# Antibody recognition of a helix-and-loop surface on an HxlR-family regulator

The target, a bacterial transcriptional regulator of the HxlR family, posed a problem of mixed chemistry. Its site combined nonpolar side chains, a basic loop and helices bearing both kinds of charge. A binder covering such a surface must bury the greasy parts while compensating the polar groups for the water they lose.

Target sequence: MEQKMTFEQAKSCPIQFVLAMTDTLNVISGKWKLQIIGALLFGKSRRFTEIQRTMPKITPRMLSKELKELELNGIVKRTVHDSTPVLVEYELTESARQLQEVMDSMIQWGISHREEAKREIALEKLAV

Starting antibody Fv: VH: EVQLVESGGGLVQPGGSLRLSCAASGFTFIFSIMNWVRQAPGKGLEWVGEIYAPMAGSTTHYAESVKGRFTISRDDSKNSLYLQMNSLKTEDTAVYYCARLKQYISSSGGSYYVIDPWGQGTTVTVSS VL: DIVMTQTPLSLSVTPGQPASISCKSSQSFSSSSSLRWINWVLQKPGQSPQRLIYEVSNRASGVPDRFSGSGSGTDFTLKISRVEAEDVGVYYCMQSLGTTTFGQGTKLEIK

Folding the sequences together gives this model.
Amino acid sequence: MEQKMTFEQAKSCPIQFVLAMTDTLNVISGKWKLQIIGALLFGKSRRFTEIQRTMPKITPRMLSKELKELELNGIVKRTVHDSTPVLVEYELTESARQLQEVMDSMIQWGISHREEAKREIALEKLAV
Amino acid sequence: EVQLVESGGGLVQPGGSLRLSCAASGFTFIFSIMNWVRQAPGKGLEWVGEIYAPMAGSTTHYAESVKGRFTISRDDSKNSLYLQMNSLKTEDTAVYYCARLKQYISSSGGSYYVIDPWGQGTTVTVSS
Amino acid sequence: DIVMTQTPLSLSVTPGQPASISCKSSQSFSSSSSLRWINWVLQKPGQSPQRLIYEVSNRASGVPDRFSGSGSGTDFTLKISRVEAEDVGVYYCMQSLGTTTFGQGTKLEIK
């Protein structure tokens, strides 16, 4: 529907604002997608087996499926290098690298929230 | 201000063990790929190993010269990086630096990777 | 492991004159995804190493514009257009695509 929409344009149309947030969640939500993005952002994992090693419970079939979905949604780029031996690498697309700020904010909030929860538990134990 | 402060260096006999620490401040340590780099007296820089962020599985890699003898670990609740050195040899005598590998995103949207900052170093001497 | 080979290993330069340092890699870095891992580091006397050039040719913050980097494939070059006394130290090329490796270092001295 919208080929390009600025944040300011979205703010002035409540339905478009909600749709933009929903689109973001559809791209990054799920059991494995954030972990794959994390491996590409916070590690140097670029090959299938390297990414799989950061996620020991994922099967190769599931990782292949998740990477394909991320590729089709423009989040991950798969590159075949003409080298000896042939090298296949995965990396975040240019537009997906902008998600780093979103993910950083989410993680910062999660860390702060977890520490507040720990503090509340400790205070309850002292009250006993 | 971003800082890395190494400690734990000293004199040790061949075959001995030593544990180095690196205290990090001024950045979000839990998002960072961390490195150990050493420099023997009068010699160049030699990479020792790396550890990825926890979201990337805290995966470690080592230089061949130290593999099986050295172990890198991190305590993200204390913003601390560690290097456990076992079966030390005289050729392990060096200044050991803690260093962060960070992804930056330029205003044009490109990304790049820089080892920055470096700590001040801690000296390990392996001598009879 | 990718070997980085620097030449020369030592330079003695009159202030105001140019300097050039070569770095050759054992494997090719020809794509944008591989070139982003090519950096130069400077270690001044008595100091810890510090960033100098990233992604082959970009100056790190605070690095004077007399420093420039270039290259692709297996050949990389660091140039200083006019050497100043504060430029003394050891210059290392490096890569972090896989494991991290450094060149042997090039010691820059003032005549």

All structures and outcomes here were predicted by a model rather than measured, and real binding may differ. The prefixes H: and L: mark the binder's heavy and light chains, and unprefixed residues belong to the target. Numbering runs sequentially along each chain and follows no antibody scheme. Each variant was made from the running best, initially the starting Fv, and compared with it.

## Around the Phe42 to Arg46 loop

The first variant combined H:Ala56 to Leu in CDR-H2 with L:Trp37 to Tyr in CDR-L1, leaving the Fv a weaker predicted binder. The alanine had rested against Phe42 and the tryptophan against Lys44. The variant could not be placed reliably on the target, so its new contacts were unknown. Leucine may have been too bulky for the space, but the swaps could not be judged separately, and neither was kept.

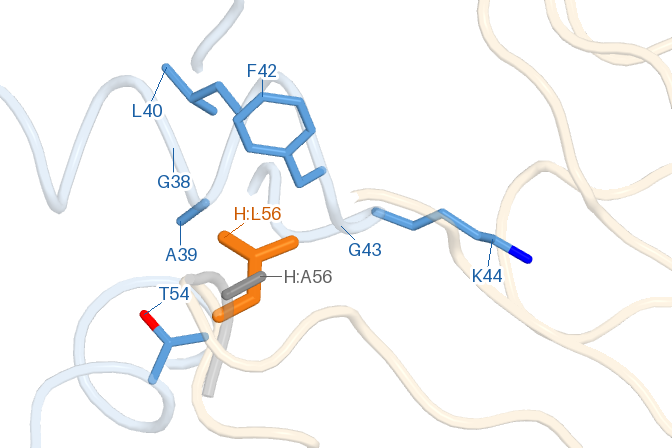
H:Ala56 to Leu is overlaid on the earlier design's pose near Ala39, Phe42 and Thr54, with the old side chain gray, the new one orange and target residues blue. In every panel, a dashed line is a polar contact in that particular model; the text follows the consensus of the predictions, so the two can differ.

Versus the running best, the variant with H:Tyr52 to Gln in CDR-H2 was predicted to bind about equally well. Glutamine lay against Gly43 and Lys44, as tyrosine had, and added a hydrogen bond to the Lys44 backbone. Elsewhere, H:Ser111 lost its hydrogen bond to Arg97. The aromatic ring seemed replaceable, but with nothing gained overall, tyrosine stayed.

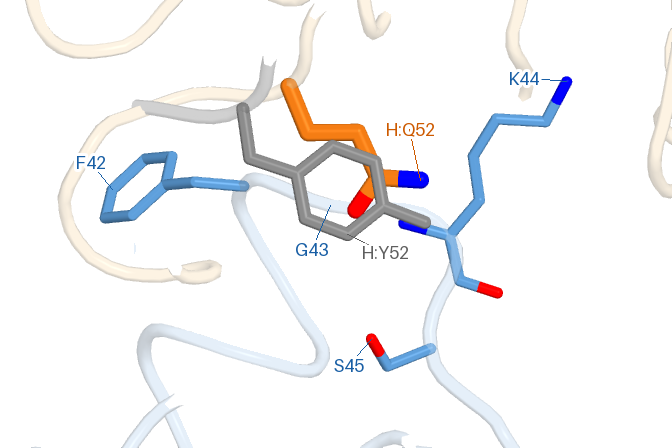
H:Tyr52 to Gln is shown beside the target loop from Phe42 to Ser45.

The computed effect of L:Trp37 to Met, judged against the running best, was an improvement in binding. The indole had leaned on Lys44, whereas methionine made no lasting contact with the target. The contacts alone did not explain the gain, although a slimmer, flexible side chain may have eased the fit around the lysine. This variant became the running best.

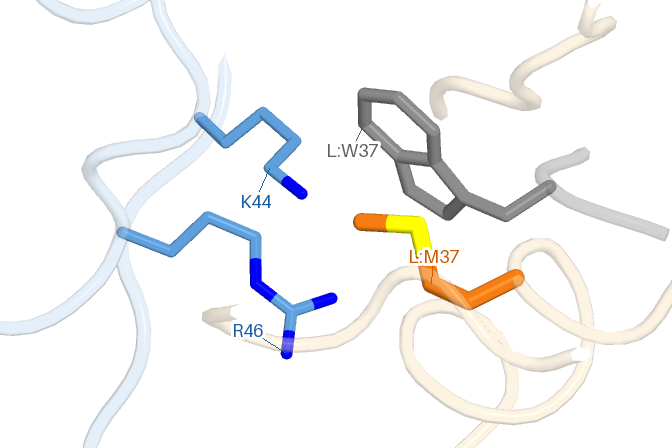
L:Trp37 to Met is shown with Lys44 and Arg46.

## The Leu41 backbone and the His81 edge

H:Gln103 to Met, in CDR-H3, was predicted to leave complex formation essentially unaffected. Glutamine had hydrogen-bonded to the backbone of Leu40 and Leu41, while methionine, which has no side-chain donor, simply nestled against Leu41. The contact of H:Met55 with Ile107 and the salt bridge from L:Arg36 to Glu91 also disappeared. Nonpolar contact may have offset these losses, and glutamine was retained.

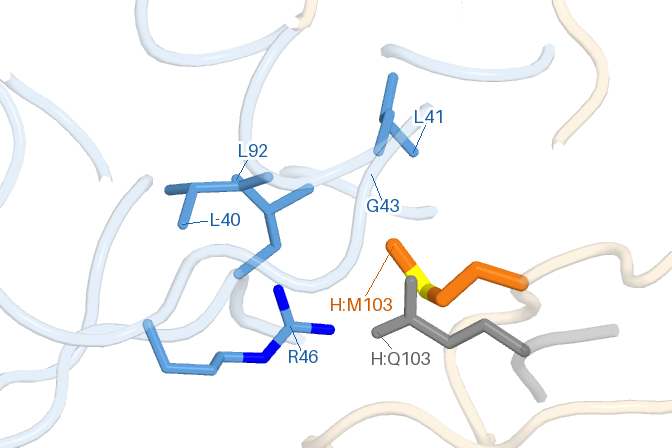
H:Gln103 to Met is shown near Leu40, Leu41 and Leu92.

Pairing H:Gln103 to Arg with L:Ser34 to Glu in CDR-L1 left the Fv a far weaker binder in the model. The first swap replaced the amide that bonded to the Leu40 and Leu41 backbone, and the second put a charge where serine had had no regular target partner. No dependable arrangement of the complex emerged. Either new charge could have been costly to accommodate, and both were dropped.

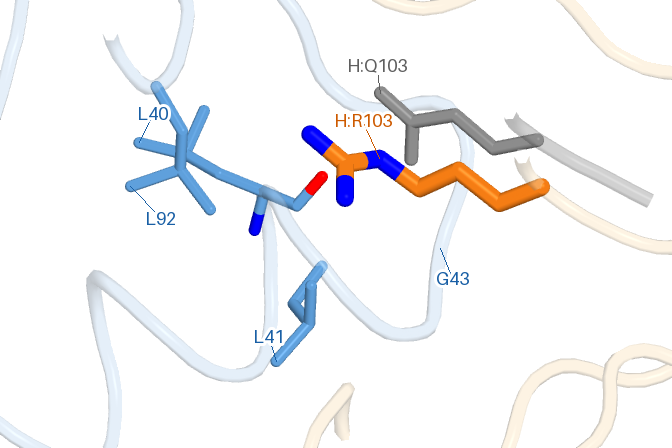
H:Gln103 to Arg is shown with Leu40, Leu41, Gly43 and Leu92.

Compared with the running best, the Fv carrying L:Ser31 to Asp in CDR-L1 was expected to bind about as well. Serine had touched His81, and aspartate, a good acceptor, formed a hydrogen bond to it, while H:Met55 lost contact with Ile107. Such a bond may repay little more than the cost of displacing water. The swap was not carried forward.

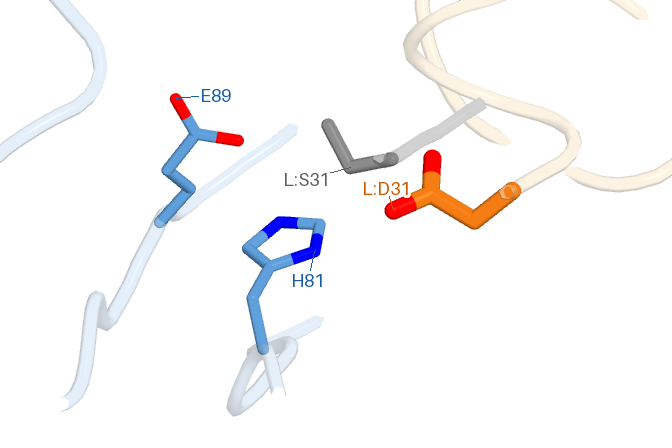
L:Ser31 to Asp is shown with His81 and Glu89.

## From Ile107 back to Glu91

The predicted effect of H:Phe31 to Thr, in CDR-H1, was a large improvement over the running best. Phenylalanine had pressed against Phe42, Ile107 and the acidic Asp104. Threonine kept the nonpolar partners and no longer touched the aspartate.

New hydrogen bonds linked H:Thr28 to Gln108, H:Tyr52 to the Lys44 backbone and H:Gln103 to the Gly43 backbone. In exchange, H:Met55 left Ile107, H:Ala56 left Phe42, and the salt bridge from L:Arg36 to Glu91 opened. The smaller residue plausibly relieved crowding beside Asp104 and let neighboring loops settle. This variant became the running best.

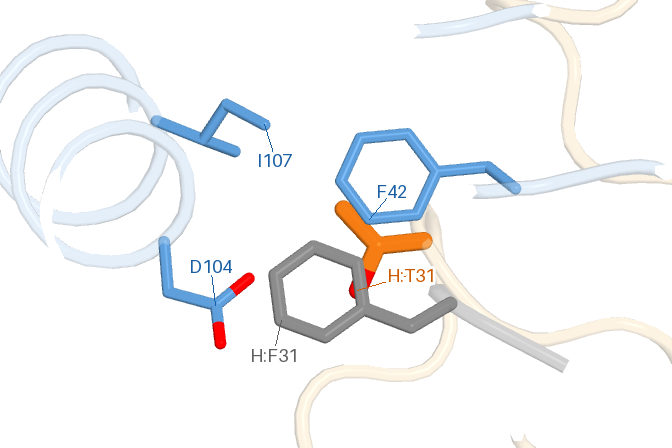
H:Phe31 to Thr is shown among Phe42, Asp104 and Ile107.

H:Gly110 to Arg, in CDR-H3, likely left complex formation much the same, according to the model. Glycine had only grazed Glu91, and arginine found no stable partner despite that nearby acid. The H:Gly109 backbone gained a hydrogen bond to Lys77, but the bonds from H:Tyr52 to Lys44 and from H:Gln103 to Gly43 were lost. The running best was unchanged.

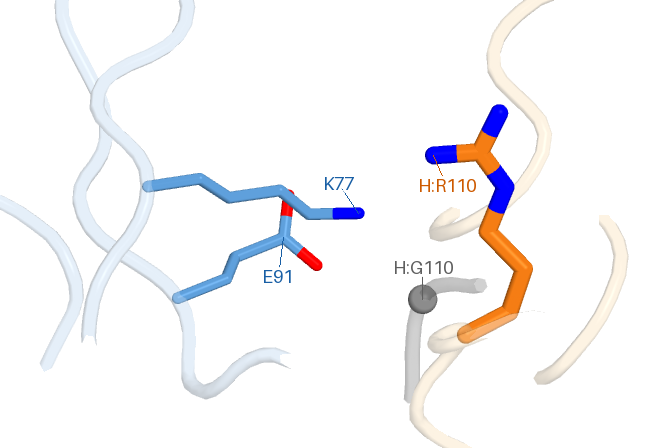
H:Gly110 to Arg is shown with Lys77 and Glu91.

Combining H:Gly110 to Arg with L:Gly98 to Arg in CDR-L3 made the Fv a stronger predicted binder. H:Arg110 merely brushed Glu94, and L:Arg98 preserved the backbone hydrogen bond that glycine had made to Lys44. Elsewhere, H:Thr31 gained a hydrogen bond to Asp104 and H:Leu101 closed against Lys44. H:Gln103 left the backbone of Leu40, Leu41 and Gly43 for that of Arg97.

Because the heavy-chain swap had been neutral alone, the gain pointed to L:Arg98, by itself or in combination. Neither arginine formed a salt bridge with the target, so the effect was probably indirect. Both swaps entered the running best.

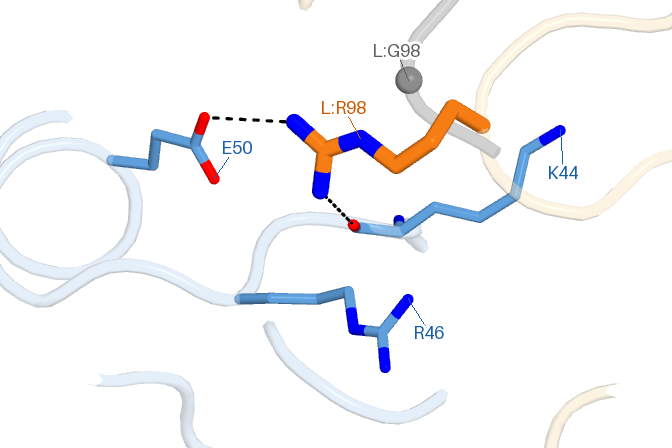
L:Gly98 to Arg is shown with the target's Lys44, Arg46 and Glu50.

## Phe42 and the neighboring helices

Versus the new running best, the variant with H:Ala56 to Leu and, in CDR-L3, L:Ser96 to Gly was computed to bind far worse. The alanine had by now been sitting against Ala39, and the serine's backbone had hydrogen-bonded to Lys44. The model found no trustworthy placement for the variant. Glycine could in principle make the same bond but may have loosened the loop, while leucine may have crowded the helix. Neither swap was kept.

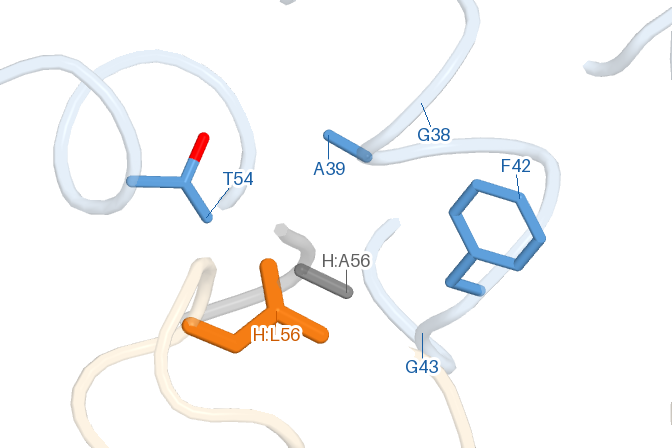
H:Ala56 to Leu is shown near Gly38, Ala39, Phe42 and Thr54.

The joint effect of H:Thr31 to Phe and, in CDR-H3, H:Ser111 to Asn was a reduction in predicted binding. The restored ring touched Phe42, Asp104 and Ile107 but could not supply threonine's hydrogen bond to Asp104. Serine had bonded to Glu94 through both backbone and side chain and had lain against Arg97, whereas asparagine bonded to the Leu92 backbone.

H:Gln103 moved from the Arg97 backbone to Leu40 and Arg46, H:Ile105 met Leu92, and Lys44 lost its hydrogen bond from H:Tyr52 and its contact with H:Leu101. The result agreed with the earlier preference for threonine, although asparagine's share was unknown. The pair was set aside.

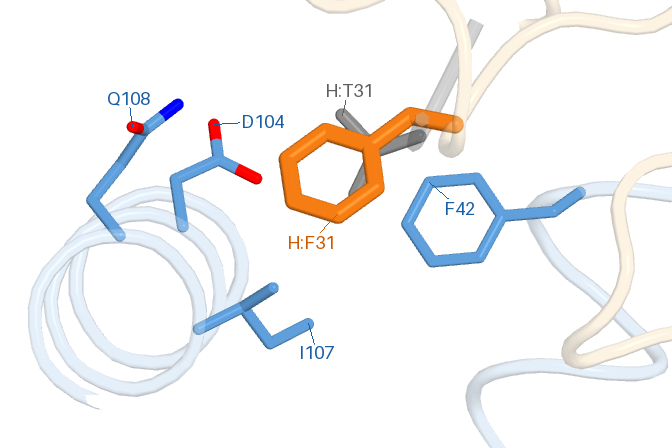
H:Thr31 to Phe is shown with Phe42, Asp104, Ile107 and Gln108.

H:Ala53 to Tyr, in CDR-H2, was predicted to strongly disfavor complex formation. Alanine had fitted against Phe42, with a hydrogen bond joining their backbones. Tyrosine still touched Phe42 and bonded to the backbone of Gly38, Ala39 and Phe42, but the Fv shifted on the target. Despite further new contacts, including H:Tyr52 with Arg46, H:Thr31 lost its bond to Asp104, H:Ile33 left Phe42 and H:Tyr52 left Gly43. The ring apparently fitted only by disturbing its surroundings, and alanine stayed.

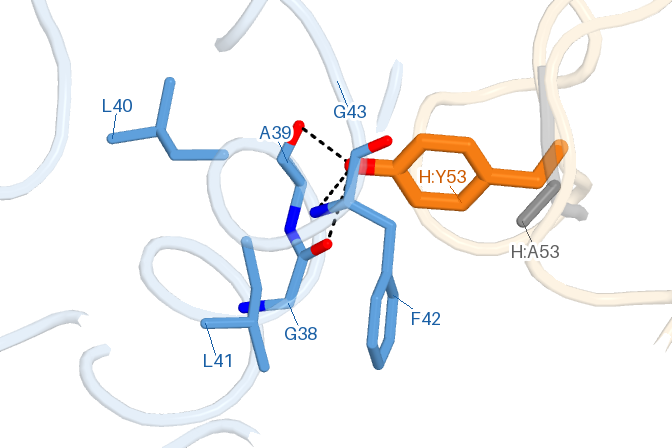
H:Ala53 to Tyr is shown along the target segment from Gly38 to Gly43.

Within CDR-H3, H:Gln103 to Phe together with H:Gly109 to Lys left the Fv a far weaker modelled binder. Glutamine had hydrogen-bonded to the side chain and backbone of Arg97 and, through its own backbone, to Gln100. Phenylalanine lay against Leu41, Arg97 and Gln100 without those bonds. Lysine rested on Gln98, where glycine had only skimmed Glu94 and Gln98, and H:Lys102 gained a salt bridge to Asp104. Lost hydrogen bonding was a plausible cause, but so was the loss of a flexible glycine. Both swaps were discarded.

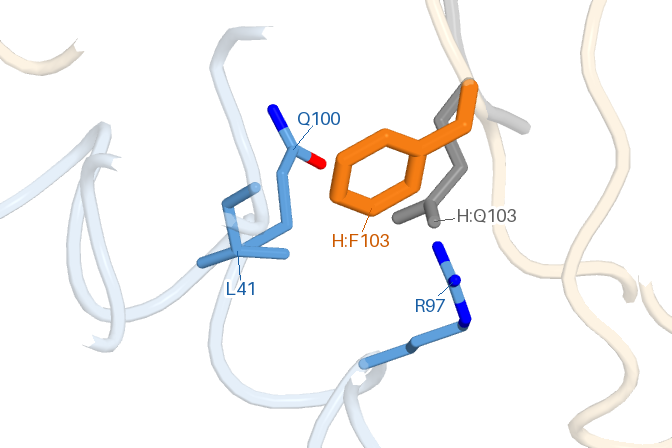
H:Gln103 to Phe is shown with Leu41, Arg97 and Gln100.

Against the running best, the variant with H:Ala56 to Tyr was expected to bind far worse. Alanine's methyl group had met Ala39, and with a phenol ring added, the complex could not be modelled with confidence. This swap isolated the position and suggested a shortage of room against the helix, consistent with both leucine-containing variants. Alanine was retained.

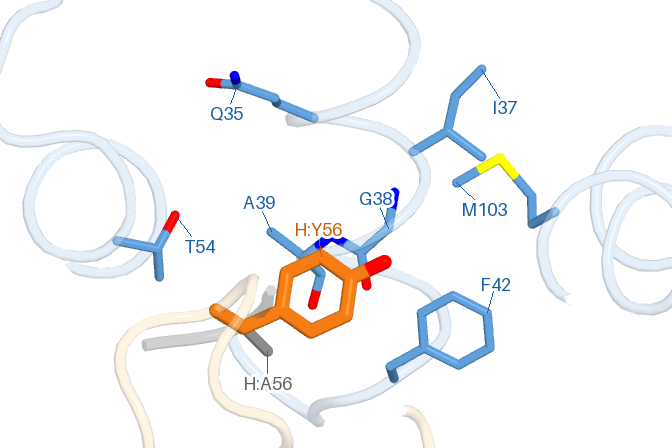
H:Ala56 to Tyr is overlaid on the earlier design's pose near Gln35, Gly38, Ala39 and Phe42.

The computed effect of H:Thr31 to Ser on binding was about neutral. Serine kept the contact with Phe42 and the hydrogen bond to Asp104 but no longer reached Ile107. Small size and a hydroxyl group therefore seemed to matter more than threonine's extra methyl. Threonine remained in place.

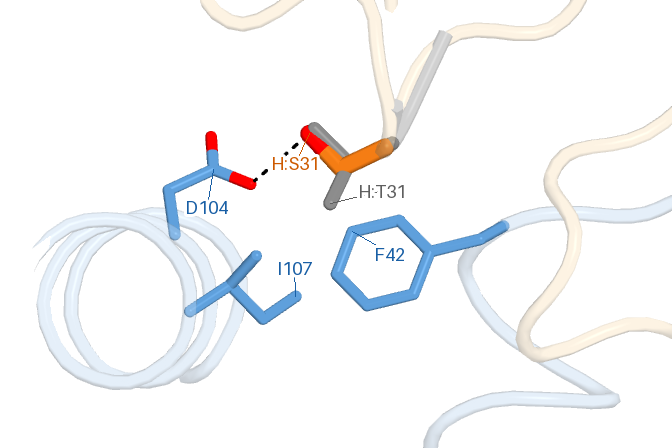
H:Thr31 to Ser is shown with Phe42, Asp104 and Ile107.

## The interface as a whole

The best design overall carried L:Trp37 to Met, H:Phe31 to Thr, H:Gly110 to Arg and L:Gly98 to Arg. It was predicted to bind far better than the starting Fv, with moderate confidence in the modelled interface.

Final sequence: VH: EVQLVESGGGLVQPGGSLRLSCAASGFTFITSIMNWVRQAPGKGLEWVGEIYAPMAGSTTHYAESVKGRFTISRDDSKNSLYLQMNSLKTEDTAVYYCARLKQYISSSGRSYYVIDPWGQGTTVTVSS VL: DIVMTQTPLSLSVTPGQPASISCKSSQSFSSSSSLRMINWVLQKPGQSPQRLIYEVSNRASGVPDRFSGSGSGTDFTLKISRVEAEDVGVYYCMQSLRTTTFGQGTKLEIK

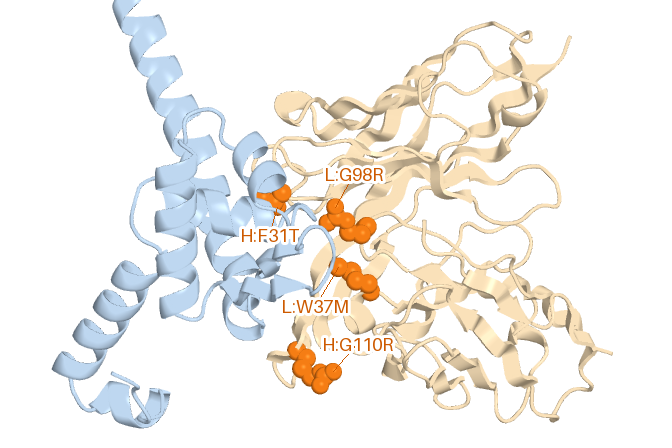
The whole final complex is shown with the target pale blue, the binder pale orange and the side chains that differ from the start as orange spheres.

The predictions favored a close nonpolar fit around Phe42, supplied by H:Thr31, H:Ile33, H:Ala53 and H:Met55. At H:31 they preferred threonine or serine, small enough to sit beside Asp104 and able to bond to it. Lys44 was held by a salt bridge from H:Glu50 and by the backbones of L:Ser96 and L:Arg98. Near that lysine, tyrosine or glutamine served at H:52, methionine was preferred to tryptophan at L:37, and arginine was favored at L:98, though tested only alongside H:Arg110. Glu94 and Arg97 were met by polar groups, including the amide of H:Gln103, the hydroxyl of H:Ser111 and a salt bridge from L:Arg36 to Glu94.

The predictions argued most clearly against aromatic bulk at H:31, H:53 and H:56, with alanine the best residue tried at the latter two. Arginine or phenylalanine at H:103, glycine at L:96 and asparagine at H:111 also warranted caution, although each was seen only in a paired swap. Overall, the model favored compact side chains around Phe42 that preserved the surrounding hydrogen bonds over larger ones that added local contacts at their expense.